The target is an anti-sigma factor antagonist from Cyanophyceae, and the sequence used may cover only one domain of the protein. The binder is a helical minibinder of 70 residues.

Target sequence: MRGSHEALENCQVFYLTGLLDAFSEPVFVKVVTKYLEEGSPNLILDLTGIDFIDSSGVGALVQLAKLAQSRGGIFQVVSNPRITQTVKLVRLEKFLSLRNSLQEALDHLAAEGGGRPEPDTRPDAAEARPEGPDGQAS

Starting binder sequence: PSEAEERAEARRLARRDLERYGVDDEDFLEALARSYERSRGRVSERRRRRFLAFALPPMRRALRERAARQ

Structure prediction before any mutation:
């Protein structure tokens, strides 16, 4: 397993590649736990680069999700097809808050009031789906 | 070798590796020892070394940040 950490304004992100299994799980959990104790309780695990996960790895995700939540934080996983398949087989996809991209996770955090405003003043999105100044219903 | 002897060896190896990289923390020692115990016969020396290269910088950073808050 390889990885890095980034502390953002309102969350912490861990970027991981390789294997999340019985070998890597104990140290991985301990490292993330130490960072949760010292920093933001809002935690994003970017697992897009994880090639394999076993039951120990899923257990680690559950443990960290519970820890972040117990600290009042939001826990999210940026997933890939393999991780998503495994997590769905054990019916944890909602509990682990799987996302398709880091930006999706950051947007969710901002919507929950943990992030900063999105100051997009360009009208491009308004033109595509105008909530419009005329108050169109649709 | 017994399970107790295997755990003791795993702990000894973990302490050696942490000391080589300047990490002195019982929580990280126990975590690394558990990883080594689980890896015996299943994880190559090369994978173990790559894992240490990944894990040690975050361990050091977490320890330094805790010390700074004390």

The site runs along a target helix from Ser24 to Glu38, and takes in the preceding loop (Leu19 to Phe23), the N-terminal residues and Leu16 on a strand. Helices 2 and 3 of the binder lie across this surface. All structures and outcomes described here are computed, and none has been tested in the laboratory.

## Variant 1: S39A and P58L

In the starting design, Ser39 of binder helix 2 rests against the target's Phe23, and Pro58 of helix 3 makes a backbone hydrogen bond to the target's Tyr35. With S39A and P58L, the design is strongly favored by the calculation and becomes the running best, carrying both edits forward.

Ala39 keeps the contact with Phe23, while Leu58 retains the hydrogen bond and also reaches the target's Val31. Leucine plausibly covers nonpolar surface that proline left open, and it suits a helix better, although the edits are not tested separately.

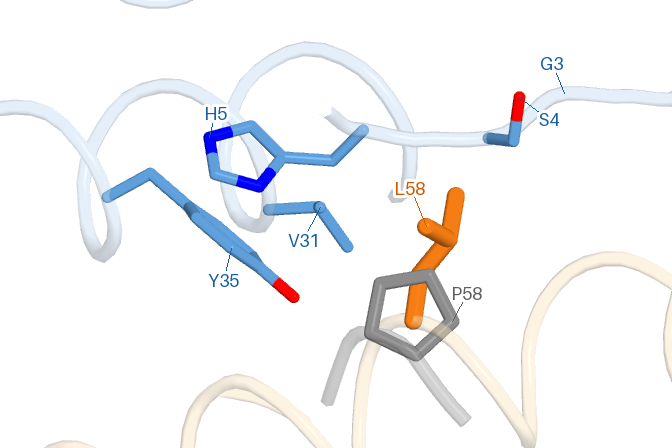
P58L beside target Ser4, His5, Val31 and Tyr35, with the old side chain in gray, the new one in orange and target residues in blue. The close-ups each come from a single predicted structure, whose polar contacts are dashed; only those that persist from model to model count as bonds in the text.

## Variant 2: D27Y and R50Y

The binder's Asp27, in helix 2, lies against target Lys30 and Lys34 and forms a salt bridge with the latter. Arg50, in helix 3, sits near the like charge of target Arg2. Replacing both with tyrosine is predicted to impair binding severely, and neither edit is kept.

The variant cannot be placed reliably on the target, so its contacts are unknown. Losing an acidic partner for the lysines is one possible cause, but either bulky ring could contribute.

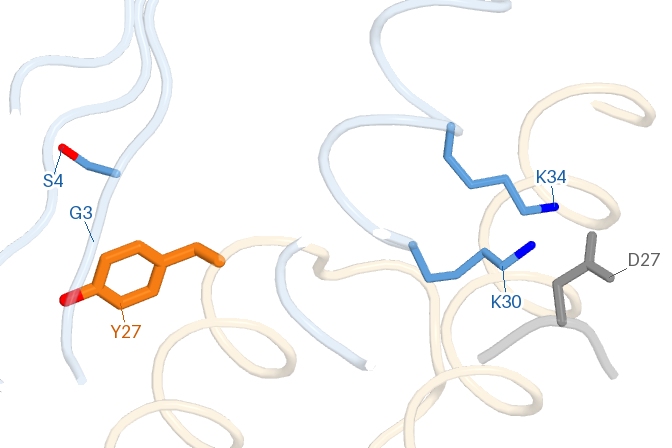
D27Y near target Lys30 and Lys34, with the variant laid onto the earlier design's pose.

## Variant 3: A62F and R69Q

Toward the end of binder helix 3, Ala62 touches target Tyr35 and Arg69 forms a salt bridge with target Glu38. The variant carrying A62F and R69Q ranks higher and becomes the running best.

Phe62 spreads over the target's Lys34, Tyr35 and Glu38, and makes a backbone hydrogen bond to Tyr35. Gln69 only grazes Glu38, and a salt bridge from binder Asp25 to Lys34 disappears. The broader coverage by the ring probably outweighs these lost charge pairs.

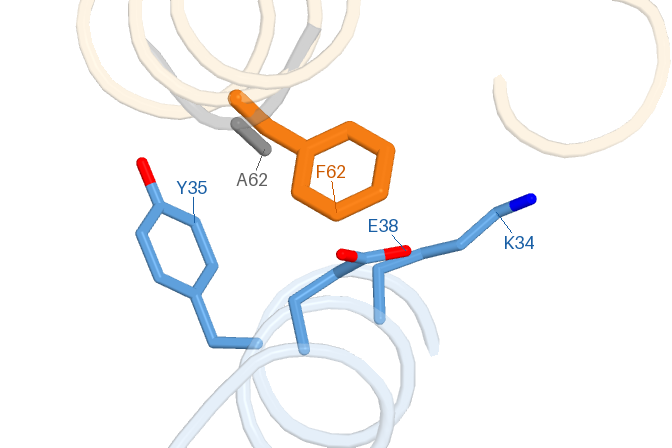
A62F with target Lys34, Tyr35 and Glu38.

## Variant 4: A31K and R34Q

Both edits fall in binder helix 2, where Ala31 sits against target Val27 and Lys30, and Arg34 against target Pro26. The pair is disfavored by the calculation and is dropped.

Gln34 still meets Pro26, but Lys31 touches only Lys30. The binder's Asp27 switches its salt bridge from Lys34 to Lys30, while its Phe28 gains contact with Val27 and its Met59 with Lys30. A long, positive side chain beside a target lysine may unsettle this patch, though a cost from R34Q cannot be excluded.

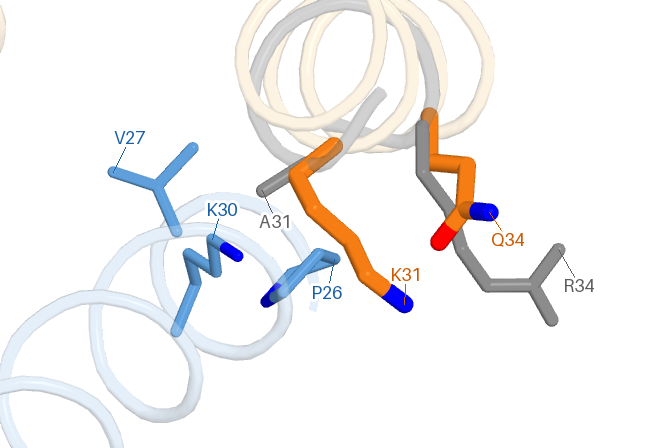
A31K and R34Q with target Pro26, Val27 and Lys30.

## Variant 5: S35A, L58P and Q69R

The binder's Ser35, in helix 2, touches target Phe23 and hydrogen bonds to its backbone. Leu58 now contacts target Ser4, His5 and Val31 and has its backbone bond to Tyr35, while Gln69 is at the fringe of Glu38. S35A, together with the reversions L58P and Q69R, ranks far lower, leaving the running best unchanged.

Ala35 stays against Phe23 but has no hydroxyl for the hydrogen bond. Pro58 holds only the Val31 contact. Arg69 regains its salt bridge with Glu38, which apparently cannot make up for the losses at the other two positions.

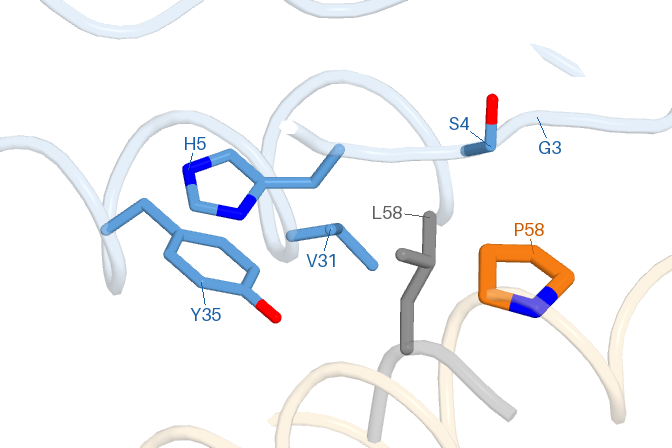
L58P with target Ser4, His5, Val31 and Tyr35.

## Variant 6: F51N and A55L

In binder helix 3, Phe51 lies among the target's Phe23, Ser24 and Val27, and Ala55, one turn along, only brushes Val27. Together, F51N and A55L are predicted to impair binding and are not carried forward.

Asn51 gives up the ring's contacts and makes a backbone-to-backbone hydrogen bond with target Met1, while Leu55 reaches Met1 and Val27. The binder's Tyr36 and Arg47 both lose Phe23, and Arg47 also loses its salt bridge with target Asp21. This suggests that Phe51 helps seat the binder against the loop, and that neighboring bulk is a poor substitute.

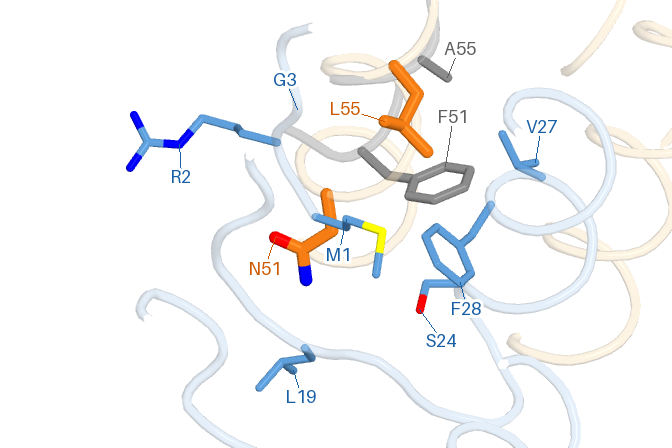
F51N and A55L with nearby target residues including Met1, Ser24 and Val27.

## Variant 7: F54Y

Phe54 of binder helix 3 covers the target's Met1, Arg2, Gly3 and Leu16. Adding a hydroxyl through F54Y gives a design that ranks lower, so phenylalanine stays.

Tyr54 keeps Arg2, Gly3 and Leu16 but loses Met1, and the binder's Met59 picks up target Val27. The hydroxyl gains no evident hydrogen bond to the target, so it may crowd the site or be partly buried without a partner.

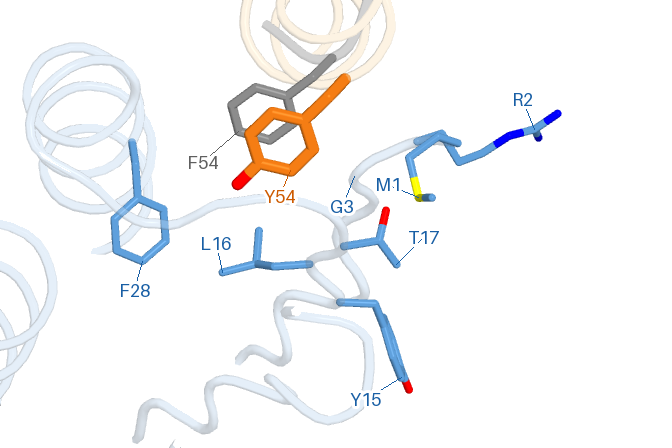
F54Y with target residues including Met1, Arg2, Gly3 and Leu16.

## Variant 8: R38Q

Arg38, in binder helix 2, lies against target Ala22 and Pro26, hydrogen bonds to the backbone of Ala22 and forms a salt bridge with Glu25. R38Q ranks about level with the running best and is not adopted.

Gln38 preserves only the hydrogen bond. The salt bridge and packing therefore seem to add little, perhaps because a charge pair near solvent gains little over hydration.

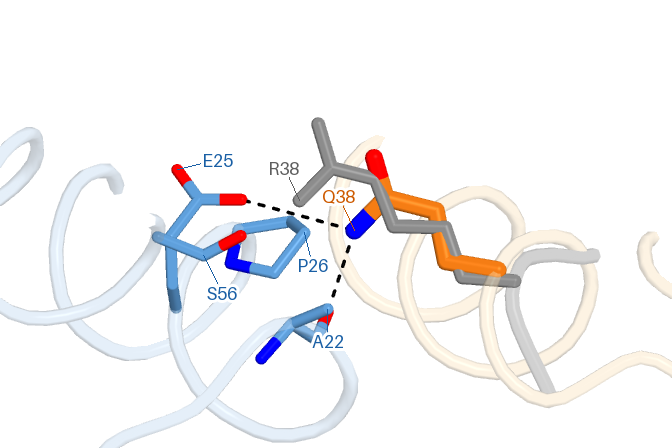
R38Q with target Ala22, Glu25 and Pro26.

## Variant 9: R50E

R50E reverses the charge of the binder's Arg50, which lies close to target Arg2. The edit is predicted to improve binding, and this variant becomes the running best.

Glu50 makes only glancing contact with target Met1 and Arg2, with no salt bridge. The likely benefit is relief of repulsion, possibly with some longer-range attraction. Tyrosine also removed the positive charge in variant 2, but D27Y obscures its effect there.

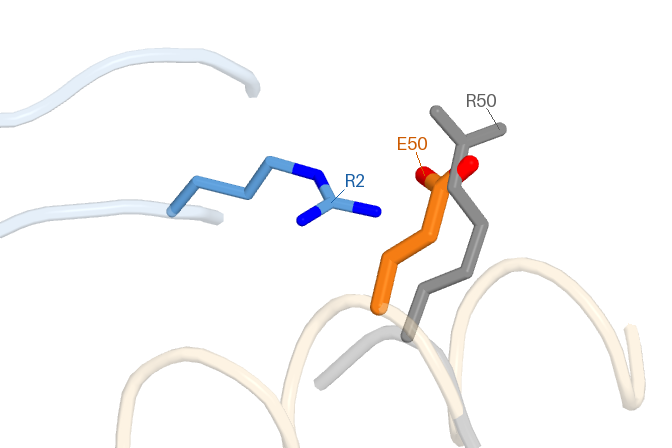
R50E beside target Arg2.

## Variant 10: S35R and L58D

These edits place charges at binder Ser35, which hydrogen bonds to the backbone of target Phe23, and at Leu58, which rests on target Ser4 and Val31 and has a backbone bond to Tyr35. The calculation strongly disfavors the variant, and both edits are discarded.

No dependable binding mode emerges. Arginine may be too large for the serine's place, and aspartate would be costly to bury against valine, so either could be responsible.

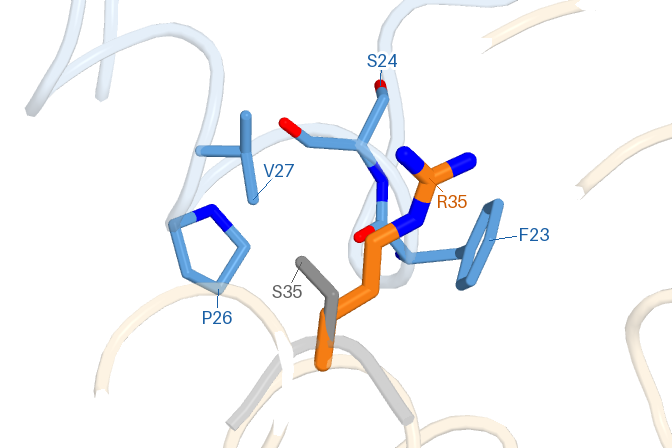
S35R near target Phe23, Ser24, Pro26 and Val27, with the variant laid onto the earlier design's pose.

## Variant 11: L18M

Leu18, in binder helix 1, has no persistent contact with the target. L18M leaves predicted binding essentially unchanged, and leucine is retained.

Met18 also stays clear of the target. Elsewhere, binder Phe28 trades target Lys30 and Lys34 for Val27, binder Ala31 gains Pro26, and binder Asp25 pairs with Lys34. These shifts have no apparent net effect.

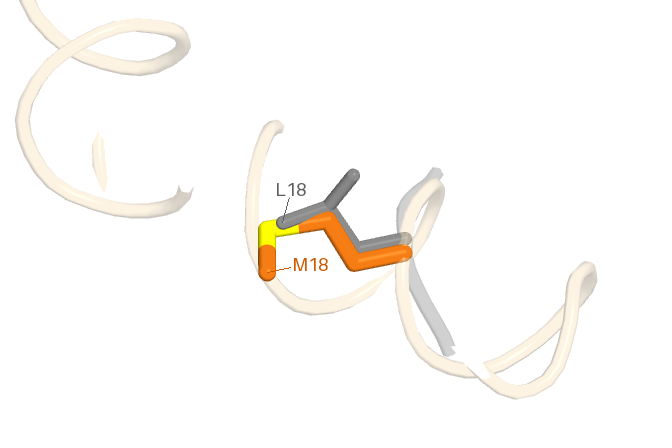
L18M, with no target residue close enough to be drawn.

## Variant 12: F62M

The binder's Phe62 covers target Lys34, Tyr35 and Glu38 and makes a backbone hydrogen bond to Tyr35. With F62M the design ranks lower, and the edit is set aside.

Met62 touches the same residues but lacks the hydrogen bond. The binder's Arg61 also loses its bond to the backbone of target His5, while binder Ala31 gains Pro26. A flexible chain probably braces this end of helix 3 less well than a flat ring.

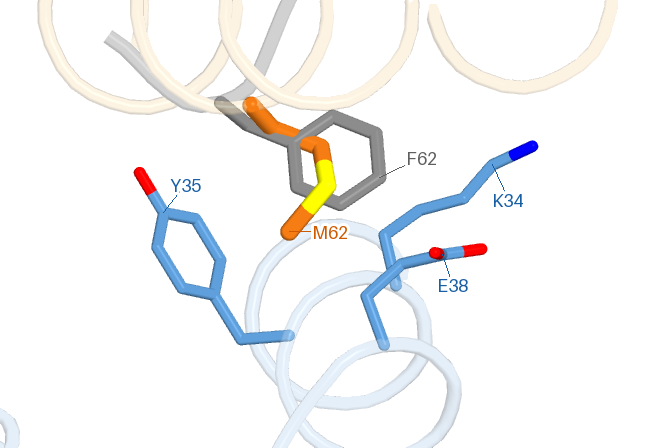
F62M with target Lys34, Tyr35 and Glu38.

## Variant 13: A39L and F51M

Binder Ala39 touches target Phe23, while Phe51 contacts target Met1, Phe23, Ser24 and Val27. The combination of A39L and F51M is disfavored by the calculation and goes no further.

Leu39 still meets Phe23, but Met51 retains only Val27. Binder Leu58 gains target Phe14, and binder Ala31 loses Val27. As in variant 6, removing the ring at position 51 is a likely cost, though both variants include a second edit.

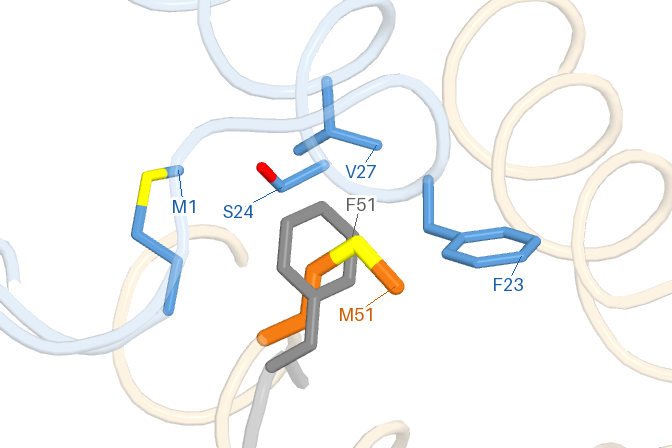
F51M with target Met1, Phe23, Ser24 and Val27.

## Variant 14: F28E, R47E and L58I

Phe28 of binder helix 2 lies against target Lys30, Val31 and Lys34. In helix 3, Arg47 touches target Leu19 and Phe23 and pairs with Asp21, and Leu58 rests on Ser4 and Val31. Applied together, F28E, R47E and L58I rank far below the running best, and none is kept.

The complex is too uncertain for contacts to be read. Glu47 would be expected to repel Asp21, and Glu28 would replace nonpolar cover for Val31 with a charge. The milder L58I cannot be judged in this company.

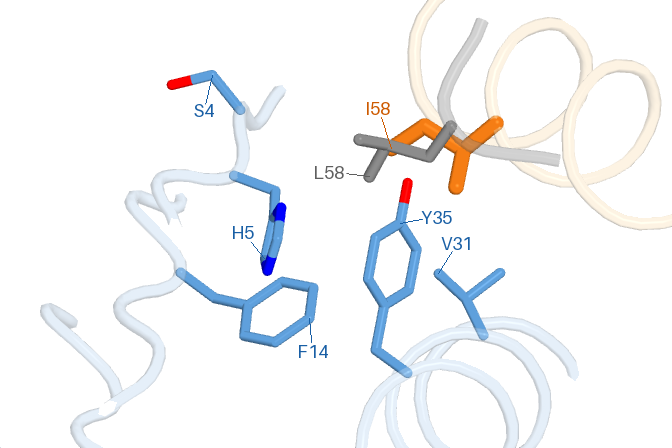
L58I with target Ser4, His5, Phe14, Val31 and Tyr35.

## Variant 15: R49E

Arg49 belongs to binder helix 3 but makes no lasting contact with the target. The calculation is indifferent to R49E, and the running best stands.

Glu49 likewise has no steady partner. The contrast with R50E suggests that the earlier gain is local to target Arg2 and does not come from the binder's net charge.

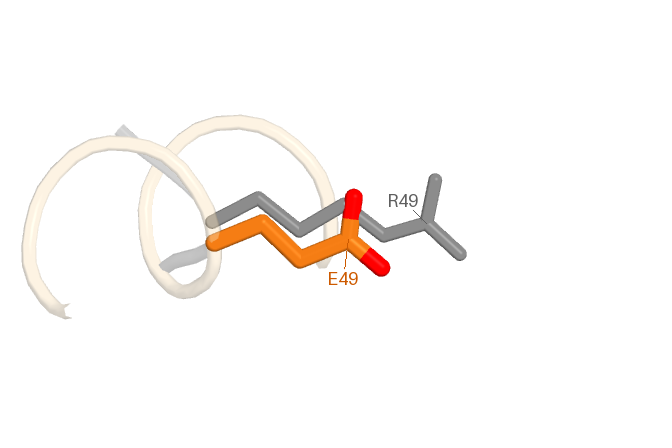
R49E, with no target residue near enough to be drawn.

## Variant 16: F28I, R38L and F54R

The binder residues edited are Phe28, against target Lys30, Val31 and Lys34; Arg38, which engages Ala22, Glu25 and Pro26; and Phe54, over Met1, Arg2, Gly3 and Leu16. A large loss of binding is predicted, so the edits are abandoned.

The variant finds no well-defined position on the target. Arg54 would bring a positive charge beside Arg2 and nonpolar Leu16, at a position where even tyrosine is disfavored. Losing the Phe28 ring and the Arg38 hydrogen bond may add to the cost.

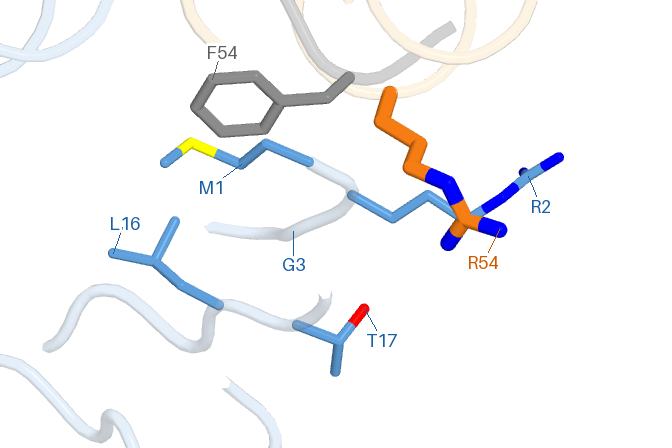
F54R near target Met1, Arg2, Gly3 and Leu16, with the variant laid onto the earlier design's pose.

## Variant 17: A39G, R48Q and F62W

Binder Ala39 sits against target Phe23, which Arg48 of helix 3 only skims, and Phe62 covers target Lys34, Tyr35 and Glu38. The variant with A39G, R48Q and F62W ranks higher and becomes the running best.

Gly39 and Gln48 have little contact with Phe23. Trp62 keeps the phenylalanine's interactions and adds a hydrogen bond to the backbone of Lys34, although binder Arg61 loses a hydrogen bond to target His5. The indole, which offers both a broad face and an NH donor, is the most plausible source of the gain, but it is not tested alone.

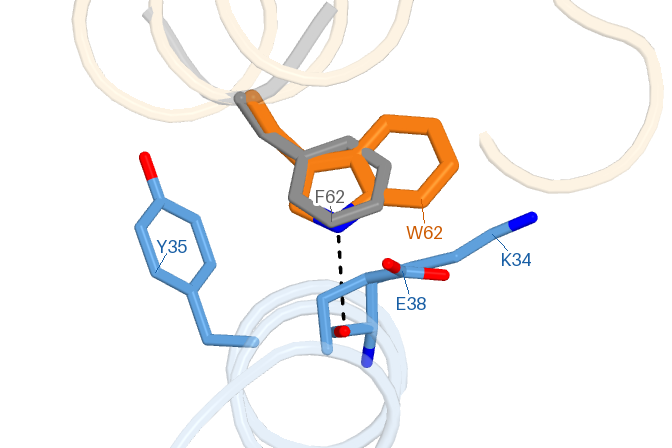
F62W with target Lys34, Tyr35 and Glu38.

## Final design and interface preferences

Variant 17 is the best design overall. It ranks far above the start and has a confidently predicted interface, with the net edits S39G, R48Q, R50E, P58L, F62W and R69Q.

Final binder sequence: PSEAEERAEARRLARRDLERYGVDDEDFLEALARSYERGRGRVSERRQREFLAFALPLMRRWLRERAAQQ

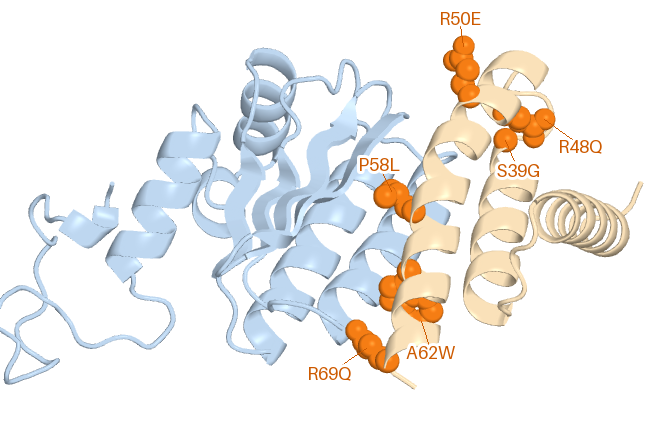
The whole final complex, with the target in pale blue, the binder in pale orange and side chains that differ from the start as orange spheres.

The predictions favor a row of large hydrophobic side chains on binder helix 3. These are phenylalanine at 51 against target Phe23 and Val27, phenylalanine at 54 over the target's N-terminus and Leu16, leucine at 58 against Val31, and an aromatic ring at 62 across Lys34, Tyr35 and Glu38. Single edits support phenylalanine over tyrosine at 54 and over methionine at 62, and glutamate over arginine at 50, near target Arg2.

Combined edits give less direct support for keeping the binder's Phe28 against Val31, a small Ala31, and Ser35 bonded to the Phe23 backbone. The same is true of the charge pairs from binder Asp27 to target Lys34 and from binder Arg47 to target Asp21. The salt bridges from binder positions 38 and 69 appear dispensable, and positions 18 and 49 tolerate the edits tried.

The calculations argue against like charges near target Arg2, Asp21 or Lys30, against proline at binder position 58, and against polar or charged replacements for the hydrophobic residues that carry the interface.